# A nanobody against a cryptophyte tyrosine phosphatase domain protein

The starting design was a 112-residue nanobody, modelled against a tyrosine-protein phosphatase domain-containing protein from Cryptophyceae, with both its CDR loops and its framework lying on the target.

Target sequence: MAAKVVPPFRFAIVEVGVYRGAYPTLKNFAFLKSLHLKTMISLIPETPTNDLEDFCAMEGIQHIHHMVEKRKDDLTITVKDVVSILSTIVRSSQLPIYVHCLDGSEVTGLVFACLRRLQAWHYECIVNEFCRYARSGEISSAGV

Starting nanobody: EVQLVESGGGLVQAGGSLRLSCVASGITIKNDELAWYRQPPGNERDWVATIGLREELYADSVKGRFTVSRDNAKNTLYLQMNSLEPEDTATYYCWDNDNEIWGQGTLVTVSS

This is the structural model for those sequences.
């Protein structure tokens, strides 16, 4: 009986070797294994669960945790966090990479909106990408 | 009306090949992230392959045997399946991640 292969919720390809989505659970590990990830960045308030840390260790994935909490109207992510995350994403030696938060929406979306700013995307294109994964369709207070 | 319609399924002997097609209507798929899933009898739907603008991803169980591609002129997604095994027996569905639309499915049966 082959293992079930299911992508994490809101999984998407951002660029070659750069992936985004929600917090991965046990049912997602076969899918993530198929990506041959070098790096995983978790943007969540608590330390990643033991099963996720064990998965990363088993697959030789460098697991990076940034403590990020979604509050009512903002996120606790700092500029230093964003710079560190983006520095990792743009280094080819760190790819393939999976960047996620809890639901794969606003926290992850902010990181990639910042990436698109670095890439000089038109503002309208950045907003369209961000809103595609946001449940409310609104630009957050951290907006681009 | 927006829809995805799969075709090309059927009965094939182990070791054989099939090419599945997924034709989109009501939308243009050329810039979309598209995927193939399959649902084996009595089981849940499993991911098979994904195609983005410049990258294709494959489940380990099909890597090297299956190839996903698209023809933008025909608004069609393809799955070339070679070296088929009985374990590949399933209903195959196409999925458009950008529009969040499933096709109706096409049955592939691989006999030994």
């Amino acid at each position: 009986m082959a293992a079930k292969v299911v992508p994490p919720f809101r999984f998407a390809i951002v660029e070659v070797g750069v992936y985004r989505g929600a917090y991965p659970t046990l049912k997602n590990f076969a899918f993530l294994k198929s990506l041959h990830l070098k790096t995983m960045i978790s943007l969540i308030p608590e330390t990643p669960t033991n099963d996720l840390e064990d998965f990363c260790a088993m697959e030789g994935i460098q697991h990076i945790h940034h403590m990020v909490e979604k509050r009512k109207d903002d996120l606790t992510i700092t500029v230093k966090d964003v710079v560190s995350i983006l520095s990792t994403i743009v280094r080819s030696s760190q790819l393939p990479i999976y960047v996620h938060c809890l639901d794969g929406s606003e926290v992850t979306g902010l990181v990639f909106a910042c990436l698109r700013r670095l890439q000089a995307w038109h503002y309208e294109c950045i907003v369209n990408e961000f809103c595609r994964y946001a449940r409310s369709g609104e630009i957050s207070s951290a907006g681009v | 009306e927006v829809q995805l319609v799969e075709s090309g399924g059927g009965l094939v002997q182990a070791g054989g090949s099939l090419r599945l097609s997924c034709v989109a209507s009501g939308i243009t798929i050329k810039n979309d992230e598209l995927a193939w899933y399959r649902q084996p009898p009595g089981n849940e739907r499993d991911w098979v392959a994904t195609i983005g603008l410049r990258e294709e991803l494959y489940a380990d169980s099909v890597k090297g045997r299956f190839t996903v591609s698209r023809d933008n002129a025909k608004n069609t997604l393809y799955l070339q399946m070679n070296s088929l095994e009985p374990e590949d027996t399933a209903t195959y569905y196409c999925w458009d991640n950008d529009n969040e639309i499933w096709g109706q499915g096409t049955l592939v049966t691989v006999s030994s």

Numbering runs sequentially along each chain, not by an antibody scheme, and residues are the nanobody's unless marked as the target's. CDR1 and CDR2 sat on the target's strands around I13 and Y19, CDR3 reached target R132, and framework W47 rested on target V5, P7 and F31. All structures and effects came from comparing computed predictions, not from measurement. Each variant was built on the best design so far, the parent.

1. E33V+R54L replaced a glutamate that lay against target A12 and I13, hydrogen-bonding to the latter's backbone, and an arginine that grazed target V16. In the prediction, it looked like a far worse binder than the parent. No reliable pose emerged, perhaps because valine's side chain cannot form that bond.

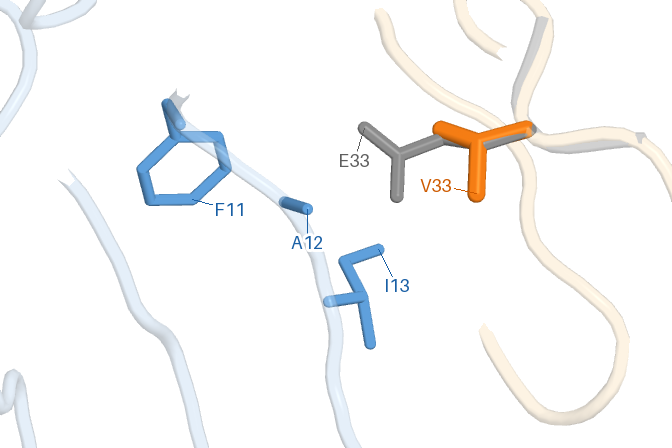
E33V on the parent's pose near target F11, A12 and I13, with the old side chain gray, the new one orange and target residues blue. Only one of the repeated predictions is pictured each time, with dashes for its possible hydrogen bonds; the description keeps to bonds found in a majority of the models.

2. G52N+E55D changed a glycine that brushed target I13 and a glutamate hydrogen-bonded to the target's G17 backbone and Y19. The calculation suggested much poorer binding. The nanobody could not be placed with confidence; aspartate may have fallen short of those partners, or asparagine crowded the strand.

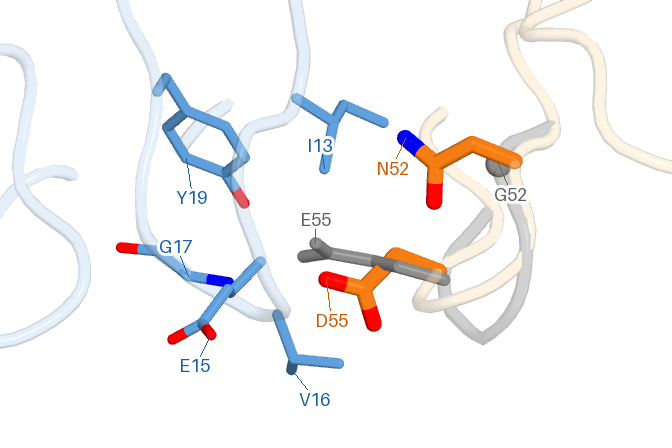
G52N+E55D on the parent's pose, near target I13, G17 and Y19.

3. E33N+N97V exchanged residues hydrogen-bonded to the target backbone at I13 and F11, respectively. The predicted binding outlook was positive, and this became the parent. N33 kept its bond, suggesting that no charge was needed there. V97 gave up its bond but leaned on target R10, which gained a salt bridge with E100. These gains apparently outweighed some lost contacts at Y37, W47 and L57.

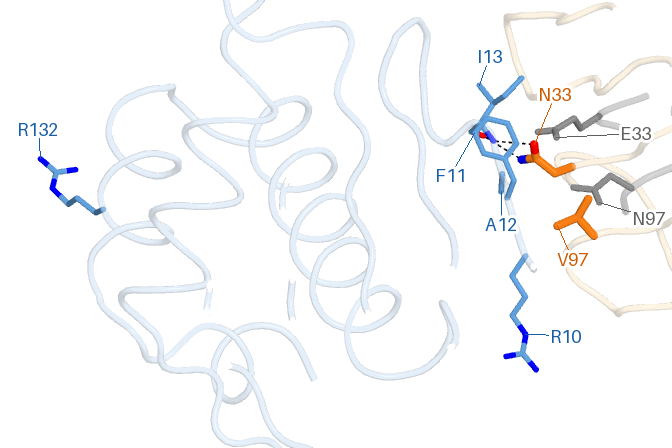
E33N+N97V beside target R10, F11 and I13.

4. T50I+R54S+L57M altered CDR2, where T50 rested on target I13, R54 skimmed target V16, and L57 nestled among target F11, I13 and L35. It seemed from the model that this variant bound far less strongly than the parent. It had no dependable pose. The hydrophobic patch may be sensitive to shape, though no single swap could be blamed.

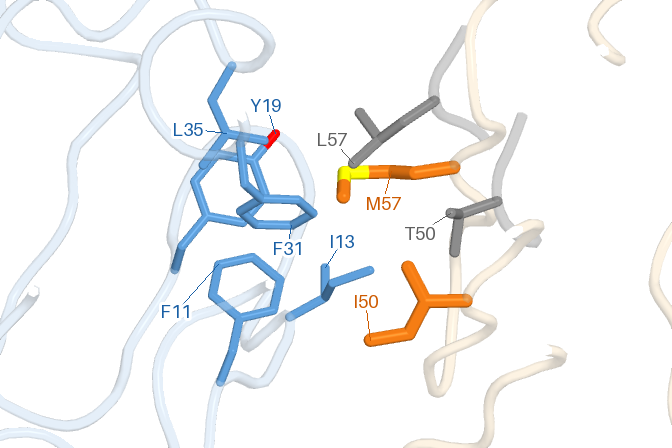
T50I+L57M beside target F11, I13 and L35.

5. T28S+D98P changed two residues with no steady target contact in the current parent. Predicted affinity improved, and both swaps were carried forward. P98 settled against target R132 and Y133, while S28 only grazed that arginine. Target R132 also gained a salt bridge from D32 and a hydrogen bond from N99, and E100 paired with target R135. Proline's rigid ring may have organized CDR3 against this basic patch.

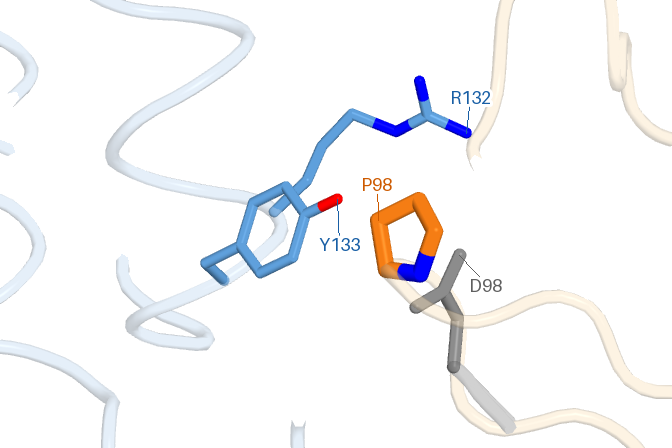
D98P beside target R132 and Y133.

6. D32Y+N99R replaced the aspartate paired with target R132 and the asparagine hydrogen-bonded to target R132 and R135. As modelled, it looked like a much worse binder than the parent. Y32 lay against target R132 without a salt bridge, R99 hardly reached it, and E100 lost its pairing with target R10. Removing an acid and adding a positive charge probably suited these arginines poorly.

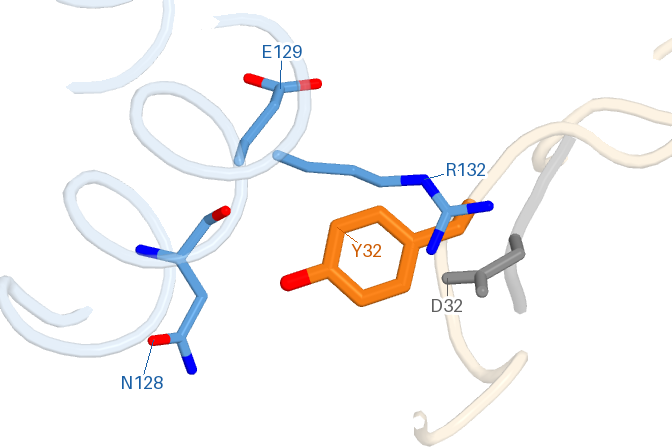
D32Y beside target N128, E129 and R132.

7. P98E+N99Y exchanged the proline resting on target R132 and Y133, along with its hydrogen-bonding neighbor. The computed comparison suggested poorer binding. Neither new residue held a lasting contact, so an acid merely near the arginines was apparently no substitute for a well-seated loop.

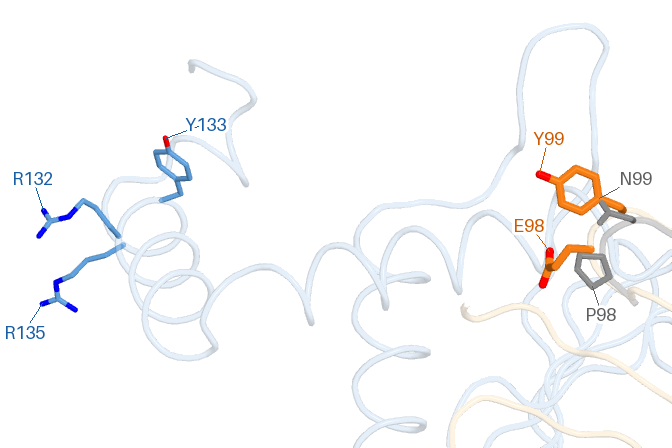
P98E+N99Y beside target R132, Y133 and R135.

8. D32W+P98F+N99M put hydrophobic side chains at three positions touching target R132. The predicted outlook for binding was negative. W32 met target N128 and R132, and F98 met target R10, R132 and Y133, but M99 held nothing. Although D96 picked up a salt bridge, the added packing seemingly did not repay the lost polar bonds of D32, N99 and E100.

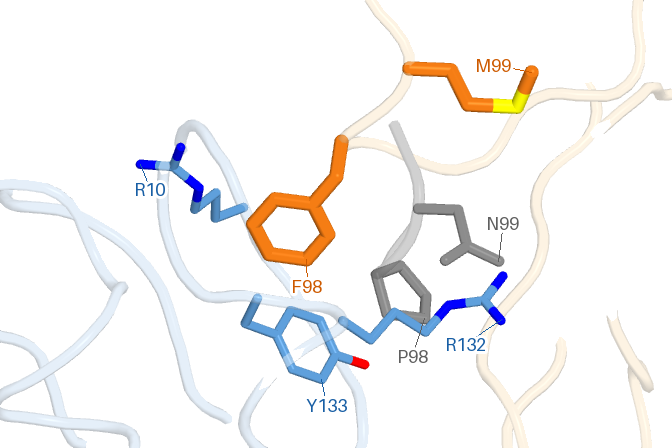
P98F+N99M near target R10, R132 and Y133, with the parent laid onto the new pose.

9. E55W+L57I+N99Y changed the glutamate bonded to target G17 and Y19, the leucine on the hydrophobic patch, and the asparagine bonded to target R132 and R135. The variant seemed, by prediction, to bind far less strongly than the parent. W55 touched only target V16, I57 traded target Y19 and L35 for F31, and Y99 found no stable partner. Lost hydrogen bonds in two loops were a plausible cause.

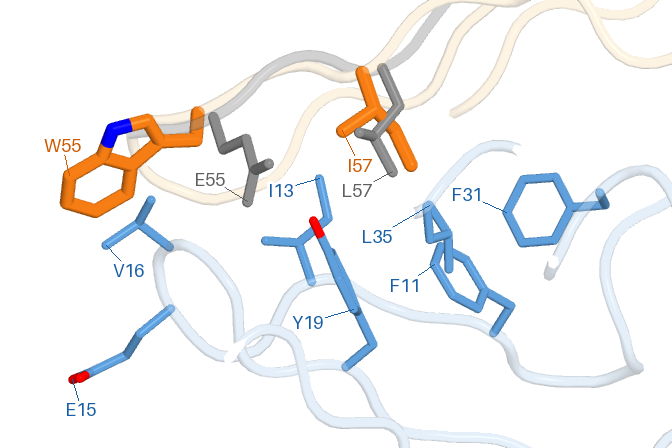
E55W+L57I beside target V16, Y19, F31 and L35.

10. G52H+E55D enlarged the glycine beside target I13 and shortened the glutamate reaching target G17 and Y19. Predicted affinity was compromised. H52 hydrogen-bonded to the target backbone at I13, and D55 at V16, but the bonds to target G17 and Y19 were gone. Side-chain reach at position 55 probably mattered.

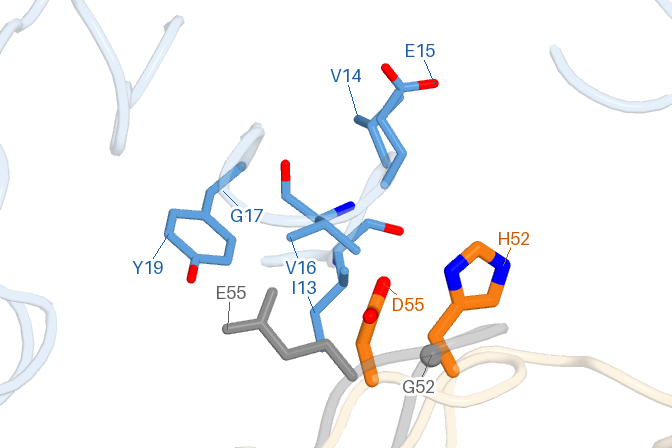
G52H+E55D beside target I13, V16, G17 and Y19.

11. N33V+E55Y replaced two residues hydrogen-bonded to the target backbone, at I13 and G17. It looked like a far worse binder than the parent in the model, which found no convincing placement. Valine lacks a polar group, and tyrosine likely could not mimic glutamate's bonding geometry.

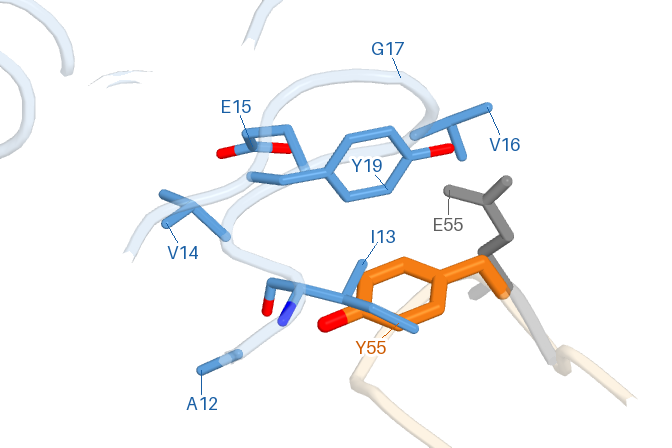
E55Y on the parent's pose, near target V16, G17 and Y19.

12. N33G+G52A+N99S altered two residues beside target I13 and one bonded to target R132 and R135. The calculation pointed to much poorer binding. With the pose uncertain, contacts could not explain it, though losing the N33 amide was one candidate.

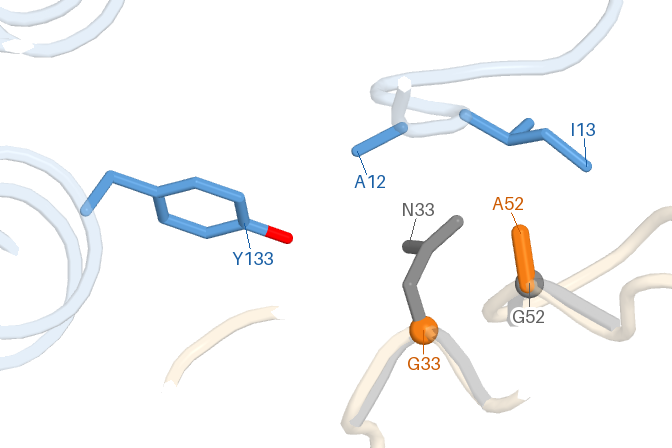
N33G+G52A on the parent's pose, near target A12, I13 and Y133.

13. D32E+E55Q+N99G changed the acid paired with target R132, the acid bonded to target G17 and Y19, and the asparagine bonded to target R132 and R135. The computed binding outlook was positive, making this the new parent. E32 kept the salt bridge and added packing, Q55 kept both hydrogen bonds, and G99 retained the backbone bond to target R135. D96 also paired with target R132, though E100 let go of target R135 and D46 of target V5. Length and polarity, more than charge, appeared to count at position 55, but no swap was tested alone.

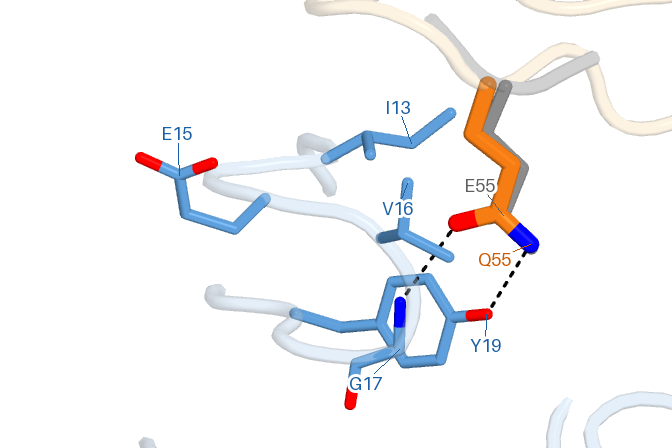
E55Q beside target I13, V16, G17 and Y19.

14. L57I+D96Y+G99V replaced the leucine on target F11, I13 and L35, the aspartate paired with target R132, and the glycine bonded to target R135. It seemed from the prediction to bind less strongly than the parent. I57 again shifted from target L35 to F31, while Y96 and V99 only brushed target R132. Weaker polar ties to the arginines, including E100's lost bridge to target R10, may have been responsible.

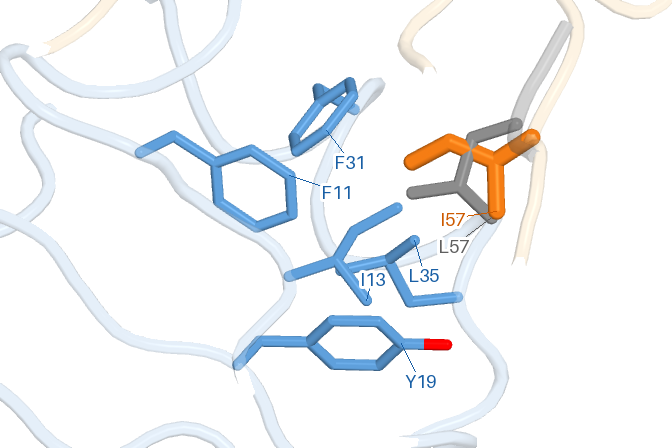
L57I beside target F11, I13, F31 and L35.

15. E32M+N33I removed the CDR1 groups that paired with target R132 and hydrogen-bonded to target I13. Modelled affinity was severely compromised. No trustworthy pose remained, plausibly because neither hydrophobic side chain could supply those interactions.

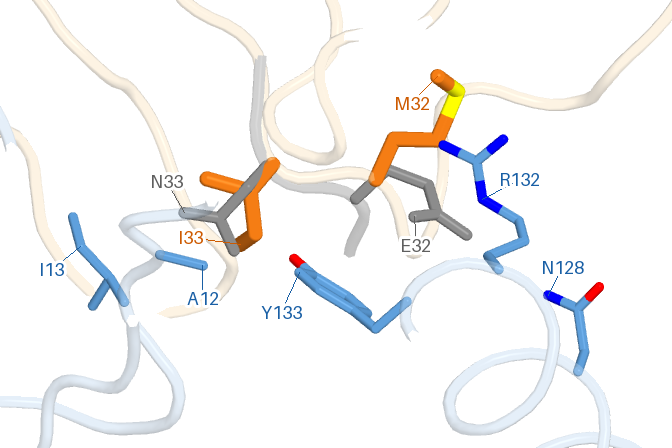
E32M+N33I on the parent's pose, near target A12, I13 and R132.

16. N33W+Q55V+G99W exchanged the hydrogen-bond partners of target I13, G17, Y19 and R135. In the prediction, it looked like a far worse binder than the parent. Its placement was unresolved; lost polar groups and the bulk of two tryptophans could both have contributed.

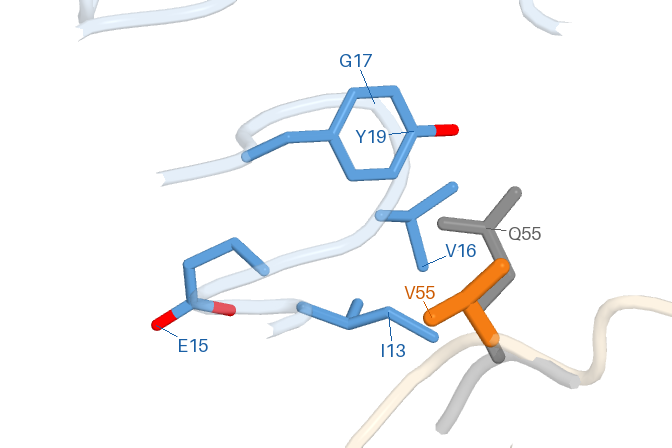
Q55V on the parent's pose, near target V16, G17 and Y19.

17. V97G+P98D replaced a valine lightly touching target R10, F11, A12 and Y133, and the proline on target R132 and Y133. The computed comparison suggested much poorer binding. Neither new residue kept a steady contact, and D96 lost its salt bridge to target R132. The loop had probably become too flexible to stay seated.

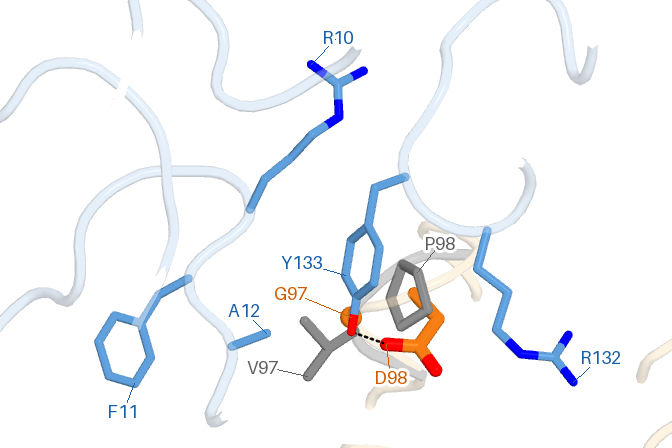
V97G+P98D beside target R10, R132 and Y133.

The best design overall was variant 13, carrying T28S+D32E+E33N+E55Q+N97V+D98P+N99G. It was predicted to bind far better than the start, with a confidently modelled interface.

Final nanobody: EVQLVESGGGLVQAGGSLRLSCVASGISIKNENLAWYRQPPGNERDWVATIGLRQELYADSVKGRFTVSRDNAKNTLYLQMNSLEPEDTATYYCWDVPGEIWGQGTLVTVSS

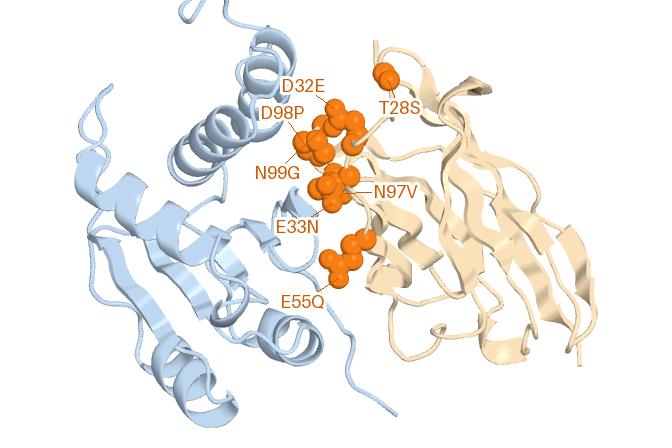
The final complex, with the target pale blue, the nanobody pale orange and side chains that differ from the start as orange spheres.

So what did this target want? Along its strands, the predictions favored polar side chains of suitable reach: N33 for the backbone of target I13, and glutamine or glutamate at 55 for target G17 and Y19. Beside them, T50 and L57 covered the hydrophobic patch around target I13, and R54 paired with target E15. Framework D46 and W47, never varied, held the target's N-terminal loop.

Around the target's arginines, the predictions favored acids and a compact CDR3: E32 and D96 for target R132, E100 for target R10, and V97, P98 and G99 seating the loop. They disfavored hydrophobic residues at 32, 33 and 55, the shorter aspartate at 55, anything tried in place of G52, L57 or P98, and bulky residues at 99. Since swaps always came in groups, each of these preferences remained an inference.